Side-chain choices in a minibinder against Cas2

The starting design is an 86-residue helical minibinder that lays its second and third helices across the strands and neighboring loops of its target, the bacterial CRISPR-associated endoribonuclease Cas2. Nothing here is measured: all structures and outcomes are computed predictions.

Target sequence: MKANYLVCYDIRDEKRLVKVYQCMRRWGLHIQYSVFYCRLTRHELIELKDKLETLIDQRKDDVRVYPLPESMKVTIMGRGDRILEGVDIFLS

Starting binder sequence: SRAAARAFRAVDQVKADIRREMRENPGDKKRHYRILRKGSRKLVRLLDEVTENPEDYGEDLDDVIQYIFNGFAELGEQELAVARAN

The two are predicted to dock like this:
Amino acid sequence: MKANYLVCYDIRDEKRLVKVYQCMRRWGLHIQYSVFYCRLTRHELIELKDKLETLIDQRKDDVRVYPLPESMKVTIMGRGDRILEGVDIFLS
Amino acid sequence: SRAAARAFRAVDQVKADIRREMRENPGDKKRHYRILRKGSRKLVRLLDEVTENPEDYGEDLDDVIQYIFNGFAELGEQELAVARAN
């Protein structure tokens, strides 16, 4: 059974940030800078947390996972990606 | 509830501050990204408070969380607009 989550992160190193972003693109929908919406089973959530822990520096970086209501409405217009892939990375 | 009203106003204030900064500083992409990131951090702190104190929101809890999520989505639309501006 899948549930809704918001994943928010603050990564202090650009190389780690890119790796976290690339990881999150496989697991969820990019909403805003360092903010992803994910619909995951409990097992998938544990797996995602484990992967993120291998990518971050736990002393410097912050990752937060918030459960969202099951009734959550997600309205995404266009292609379903709120930040242009590549453009944000290119400009940052 | 009073907590919910404060949360709604906090989200509205973040959005209003960002719109004001962009209006007052047209074309300054570095500043626009900085302001959007600051707004995002404010929404994260608000979401922390809500999820740590759900009892304060009673029947409004889900509506508050939805409103915060919509806030993130609106910031994302603003980021897209900044990225596409020439």

On binder helix 3, F69 and F72 cover a largely hydrophobic patch around target L6. Binder D62, I65 and Q66 follow the target loop from P69 to K73, while E77 and L80 meet target R82. On helix 2, S40 hydrogen-bonds to target Q32, and L47, D48 and T51 gather around target Y66, with D48 also forming a salt bridge to target R64. Each step mutates the best design so far, called the incumbent.

The first step is L80D, which replaces a helix 3 leucine resting against target R82 and L84. Per the model, binding moves upward relative to the start, and the variant becomes the incumbent. D80 forms a salt bridge with target R82, and binder R41 gains a hydrogen bond to target Y33. A carboxylate probably complements the positively charged arginine better than a hydrocarbon does.

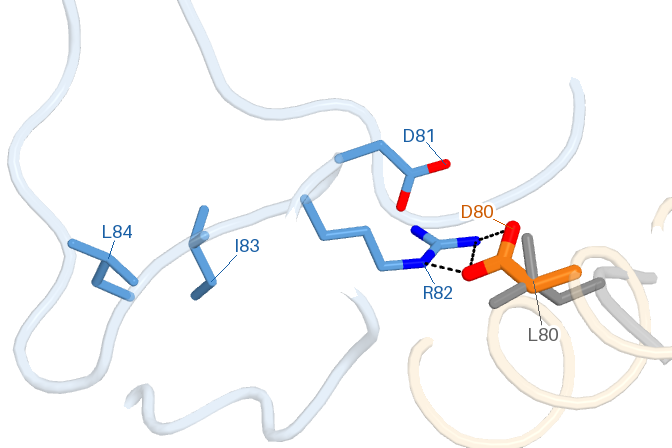
L80D beside target R82 and L84, with the old side chain in gray, the new one in orange and target residues in blue. In every panel, a dashed line is a polar contact in that particular model; a bond that most other predictions lack is treated as absent in the text.

On helix 2, S40W replaces the serine that hydrogen-bonds to target Q32 and touches Y33. The predicted interface is far worse than the incumbent's, so serine stays. The model cannot place this variant with confidence. Tryptophan probably needs more room than the site offers, and it lacks the hydroxyl that suited the bond.

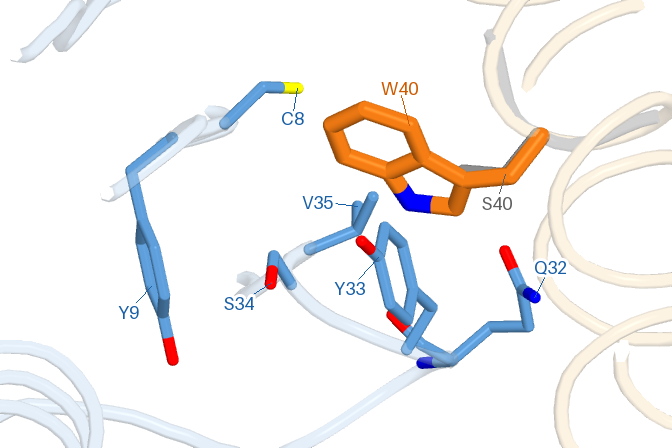
S40W, superimposed on the incumbent's pose, near target Q32, Y33 and V35.

Q66M and R84W come together on helix 3. Q66 touches target M72 and hydrogen-bonds to the backbone of K73, while binder R84 lies near the like charge of target R79. In the prediction, the pair hurts binding severely and is dropped. M66 still touches target M72 but loses the hydrogen bond, and W84 finds no lasting partner. Binder F69 trades target V74 for L68, and binder R41 loses its bond. The missing backbone bond is a plausible cause, although the two mutations cannot be separated.

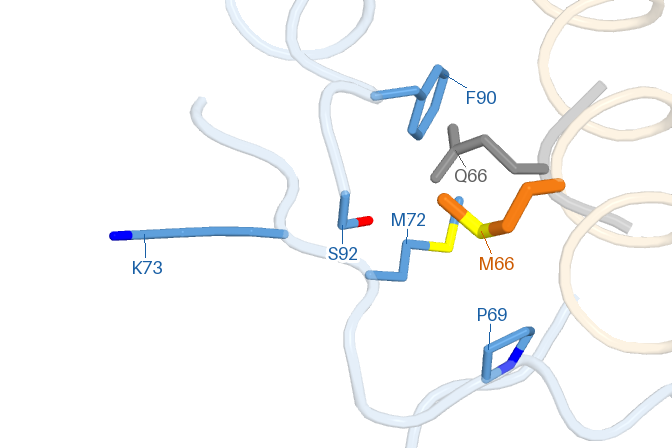
Q66M near target M72 and K73.

D62M changes an aspartate early in helix 3 that leans on target P69. The binder is expected to hold the target far more loosely than the incumbent does, and D62 is kept. Methionine still touches the proline, but binder R41 and E79 lose hydrogen bonds to target Y33 and Q32, respectively. The local contacts do not explain so large a drop; perhaps aspartate helps stabilize the start of the helix.

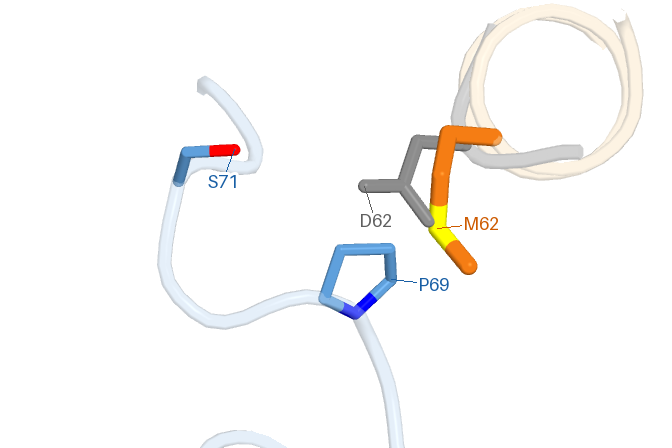
D62M near target P69 and S71.

F72W enlarges the helix 3 ring that sits on target L6 and V35. Against the incumbent, the variant ranks far lower for predicted binding and is set aside. No reliable bound arrangement emerges. The double ring may be too bulky to fit between the helix and the target's strands.

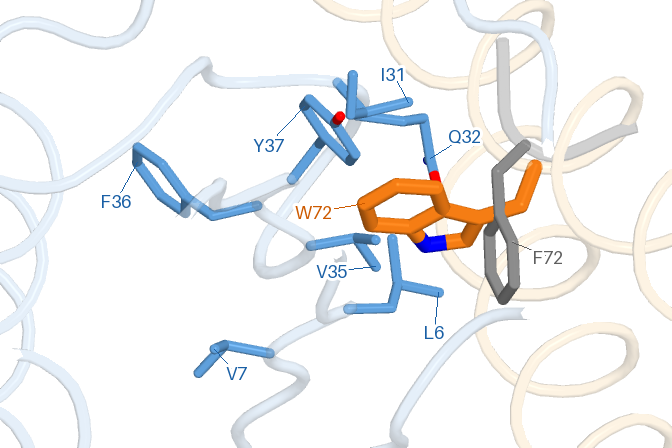
F72W, superimposed on the incumbent's pose, among target L6, I31, V35 and Y37.

F72R replaces the same phenylalanine, over target L6 and V35, with a flexible, charged side chain. Modelled binding moves sharply downward, so F72 remains. The binder's placement is again uncertain. A likely reason is the cost of pulling a charge out of water and setting it against nonpolar residues.

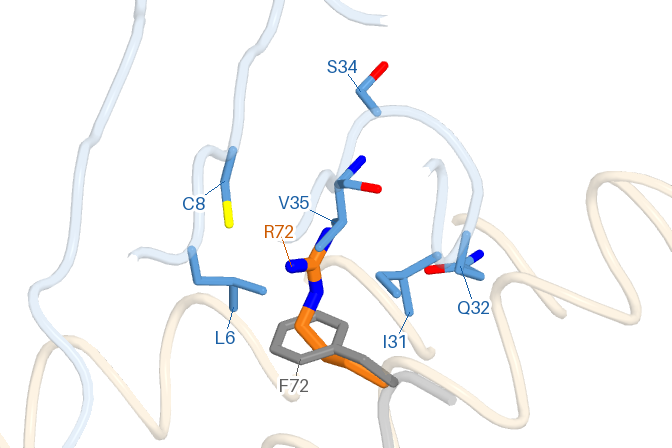
F72R, superimposed on the incumbent's pose, near target L6, Q32 and V35.

The next step combines L47Y and F69V. L47 on helix 2 touches target Y66, and F69 on helix 3 reaches target L6, I31, Y37, M72 and V74. The computed interface is far worse than the incumbent's, and neither mutation is kept. The model offers no trustworthy contacts to inspect. Valine probably leaves much of the phenylalanine's pocket empty, though crowding by the new tyrosine could also contribute.

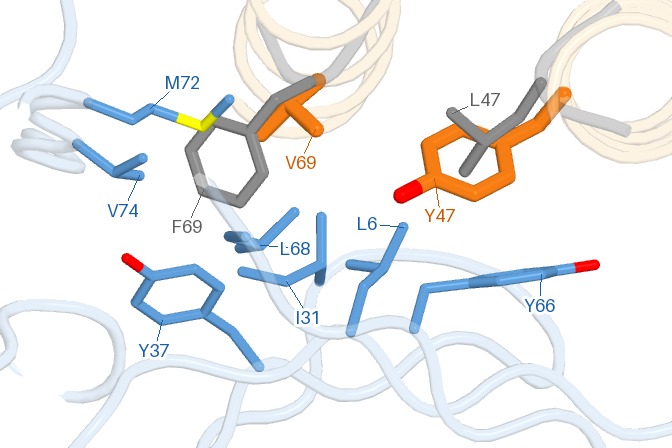
F69V and L47Y with target L6, I31, Y37, Y66, M72 and V74.

R37E reverses a helix 2 charge lying against target Y33, while F72L removes the ring over target L6 and V35. Together they hurt predicted binding badly, and the incumbent stands. E37 still touches target Y33, whereas L72 keeps V35 but no longer reaches L6; binder V44 picks up target Y66. Leucine may be too small to cover the patch, but the charge reversal could share the blame.

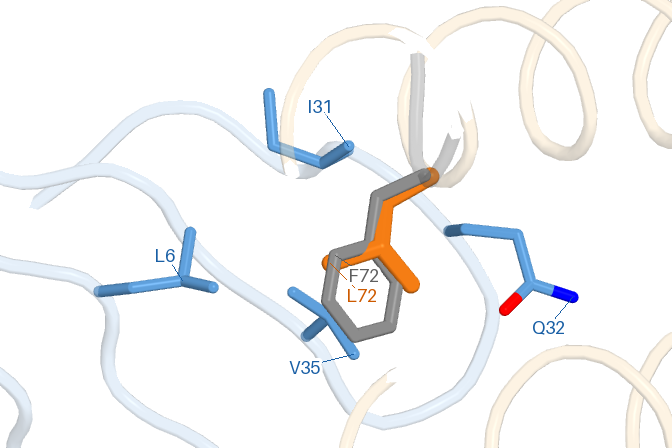
F72L near target L6, I31, Q32 and V35.

L47V and Q66V shorten two side chains: the leucine against target Y66, and the glutamine that touches target M72 and bonds to the K73 backbone. The modelled grip is far looser than the incumbent's, and both are discarded. The valines still touch target Y66 and M72, respectively. Valine has no side-chain group for hydrogen bonding, however, and favors helices less than either original residue, so either site could be responsible.

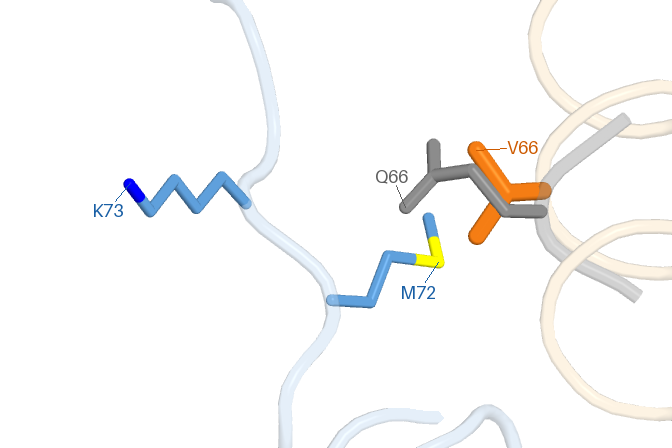
Q66V beside target M72 and K73.

N53H alters a residue in the loop between binder helices 2 and 3 that has no persistent contact with the target. The variant ranks about level with the incumbent for predicted binding and is not adopted. Histidine also stays clear of the target, which probably explains the indifference.

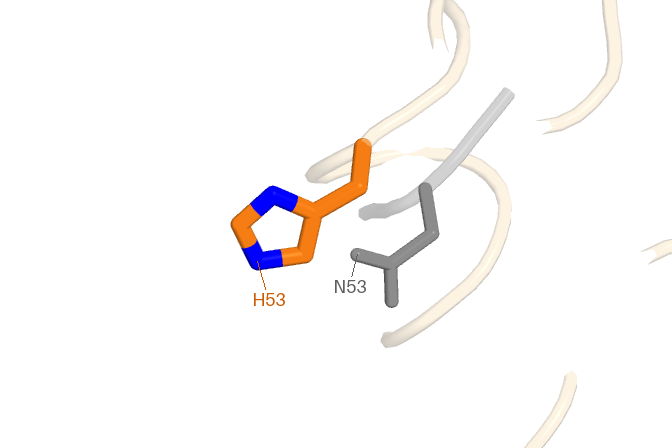
N53H, with no target residue close enough to be drawn.

A73V and L75I both lie on helix 3, where A73 only grazes target I31 and L75 rests on target Q32. Per the model, binding moves upward, and both mutations join L80D in the incumbent. V73 now reaches target I76, I75 keeps the contact with Q32, and binder F72 also gains Q32. Fuller hydrophobic packing is a reasonable explanation, though neither mutation can be credited alone. The hydrogen bonds from binder R41 to target Y33 and from binder E79 to target Q32 disappear, suggesting that they are dispensable.

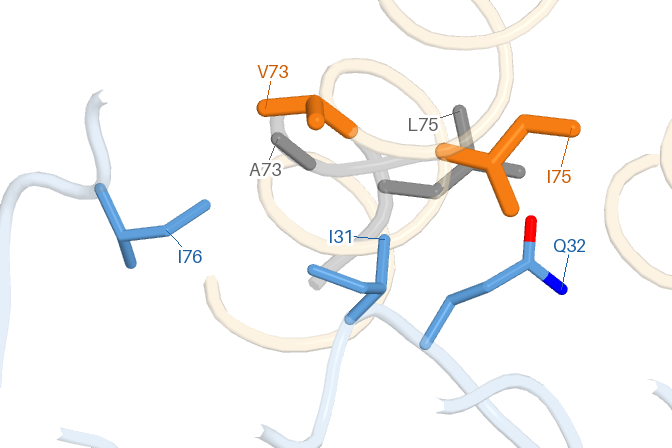
A73V and L75I with target I31, Q32 and I76.

R37N and E79Y approach target Y33 from different helices. R37 lies against it, while E79 touches both target Q32 and Y33 and hydrogen-bonds to the latter's backbone. The predicted interface is much poorer than the incumbent's, so the pair is rejected. N37 hardly reaches target Y33, and Y79 retains the packing without the backbone bond. Both changes may loosen the hold on this target loop.

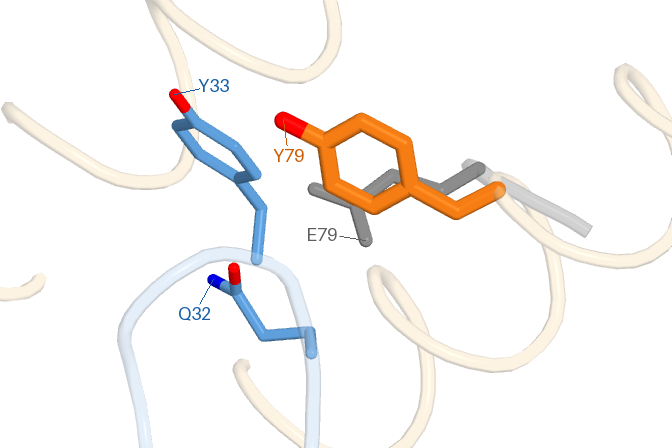
E79Y beside target Q32 and Y33.

L47K puts a charge in place of the leucine on target Y66, and F72W enlarges the ring that now touches target L6, Q32 and V35. The combination greatly hurts computed binding and is dropped. The model settles on no dependable pose. Since F72W alone did similar damage earlier, its bulk may suffice as an explanation, and little can be inferred about the lysine.

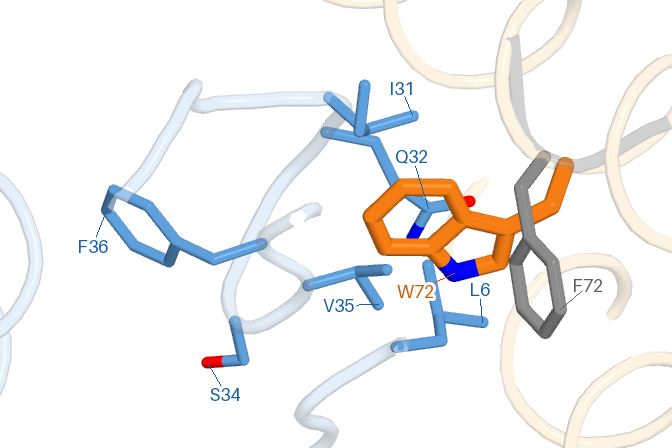
F72W, superimposed on the incumbent's pose, near target L6, Q32 and V35.

D56A removes a charge from the binder's connecting loop, at a position with no regular target partner. The binder is predicted to hold on about as tightly as the incumbent, which stays in place. Alanine likewise makes no stable contact, as expected for a site outside the interface. Binder V44 loses its contact with target R64 at no evident cost.

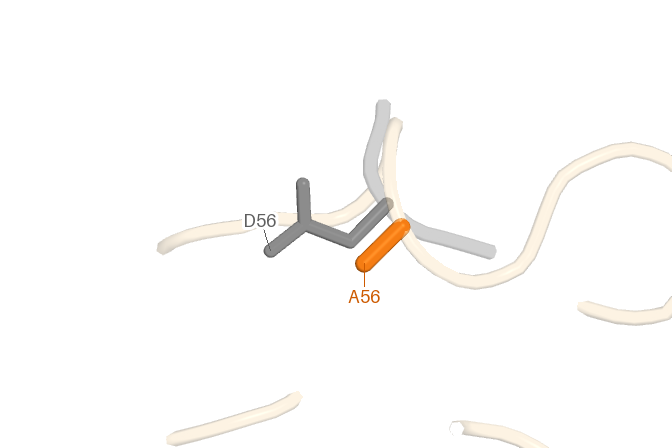
D56A, with no target residue near enough to appear.

I65L moves the branch point of a helix 3 side chain resting on target P69. For modelled binding, the variant ranks roughly equal to the incumbent, and I65 is retained. Leucine touches the same proline, although binder V73 slips off target I76. The proline seems to accept either hydrophobic shape.

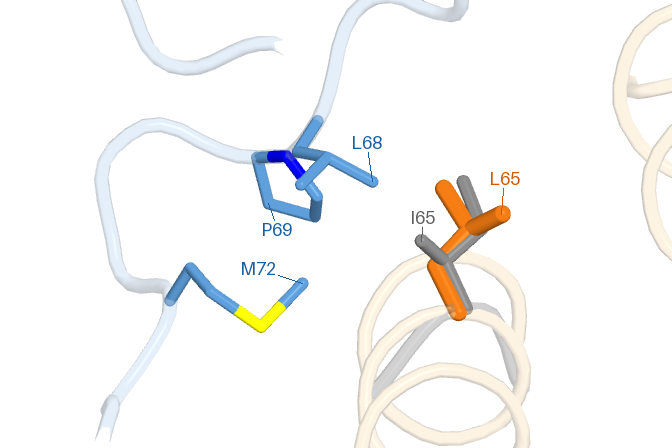
I65L near target L68, P69 and M72.

F69Y adds a hydroxyl to the ring lodged among target L6, I31, Y37, M72 and V74, while I75L restores leucine at the position touching target Q32. Predicted binding moves downward, and the incumbent is unchanged. Both residues keep their partners, and binder V73 loses target I76, a loss that was tolerated with I65L. Burying a hydroxyl may be costly, or the reversion may undo part of the earlier gain; the contacts do not decide between them.

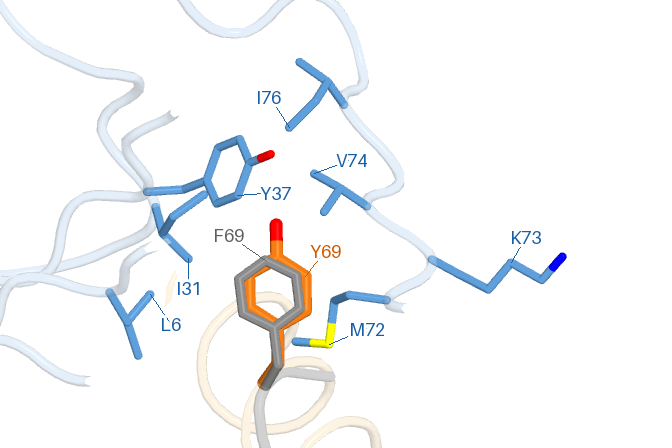
F69Y among target L6, I31, Y37, M72 and V74.

Q66W replaces the glutamine that lies against target M72 and K73 and bonds to the K73 backbone. The computed interface is worse than the incumbent's, so glutamine stays. W66 keeps only target M72, while binder F69 gains target L68 and binder V73 loses target I76. This single mutation agrees with the paired ones containing methionine and valine: packing alone appears not to replace glutamine's polar link to the backbone.

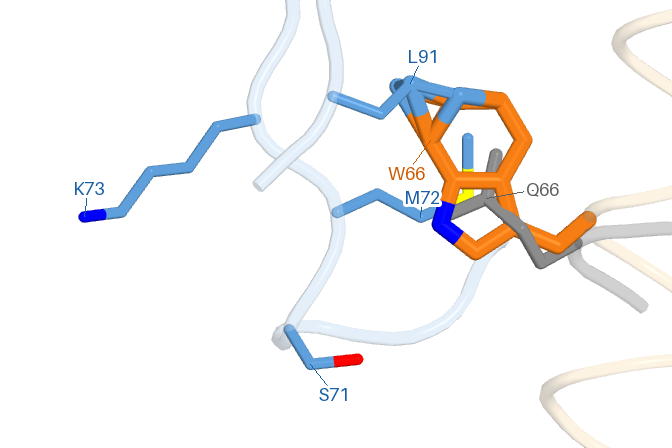
Q66W near target S71, M72 and K73.

I65M exchanges the isoleucine on target P69 for a longer, unbranched side chain. In the model it neither helps nor hurts binding appreciably, and it is not carried forward. Methionine touches target L68 as well as P69. The added contact may be too peripheral to matter, or offset by the cost of ordering a flexible chain.

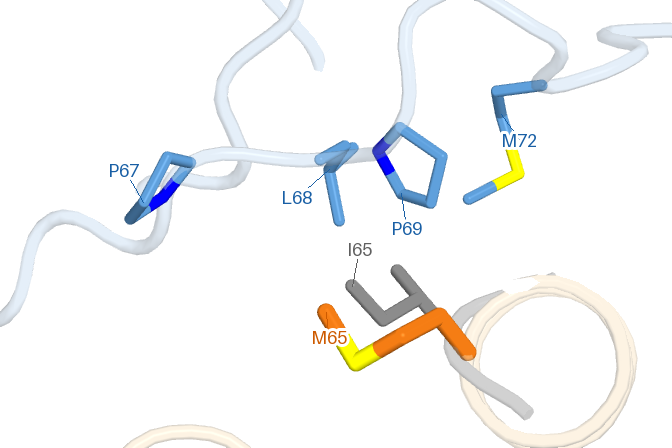
I65M near target L68, P69 and M72.

The best design of the series carries A73V, L75I and L80D. It ranks far above the start for predicted binding, and its interface is modelled with confidence.

Final binder sequence: SRAAARAFRAVDQVKADIRREMRENPGDKKRHYRILRKGSRKLVRLLDEVTENPEDYGEDLDDVIQYIFNGFVEIGEQEDAVARAN

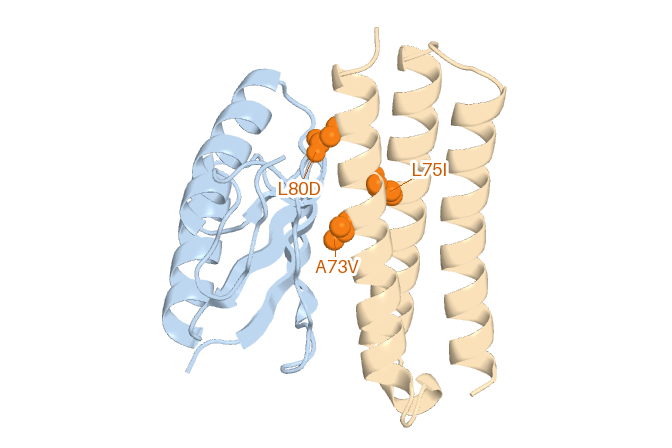
The final complex, with the target in pale blue, the binder in pale orange and the side chains of A73V, L75I and L80D as orange spheres.

Against this face of Cas2, the predictions favor a closely fitted hydrophobic center: phenylalanines at binder positions 69 and 72 over the patch around target L6, supported by the pair V73 and I75. Around it they favor well-matched polar groups, with a small serine at 40 for target Q32, glutamine at 66 for the target K73 backbone and aspartate at 80 for target R82. They also favor keeping binder D62 and, on the evidence of paired mutations only, R37, L47 and E79. Binder D48 retains its links to target R64 and Y66, though it is never varied.

Binder position 65 accepts isoleucine, leucine or methionine, and the mutations at loop positions 53 and 56 make little predicted difference. What the predictions disfavor is bulk at 40, a larger ring or a positive charge at 72, and the exchange of a hydrogen bond to the target's backbone for packing alone.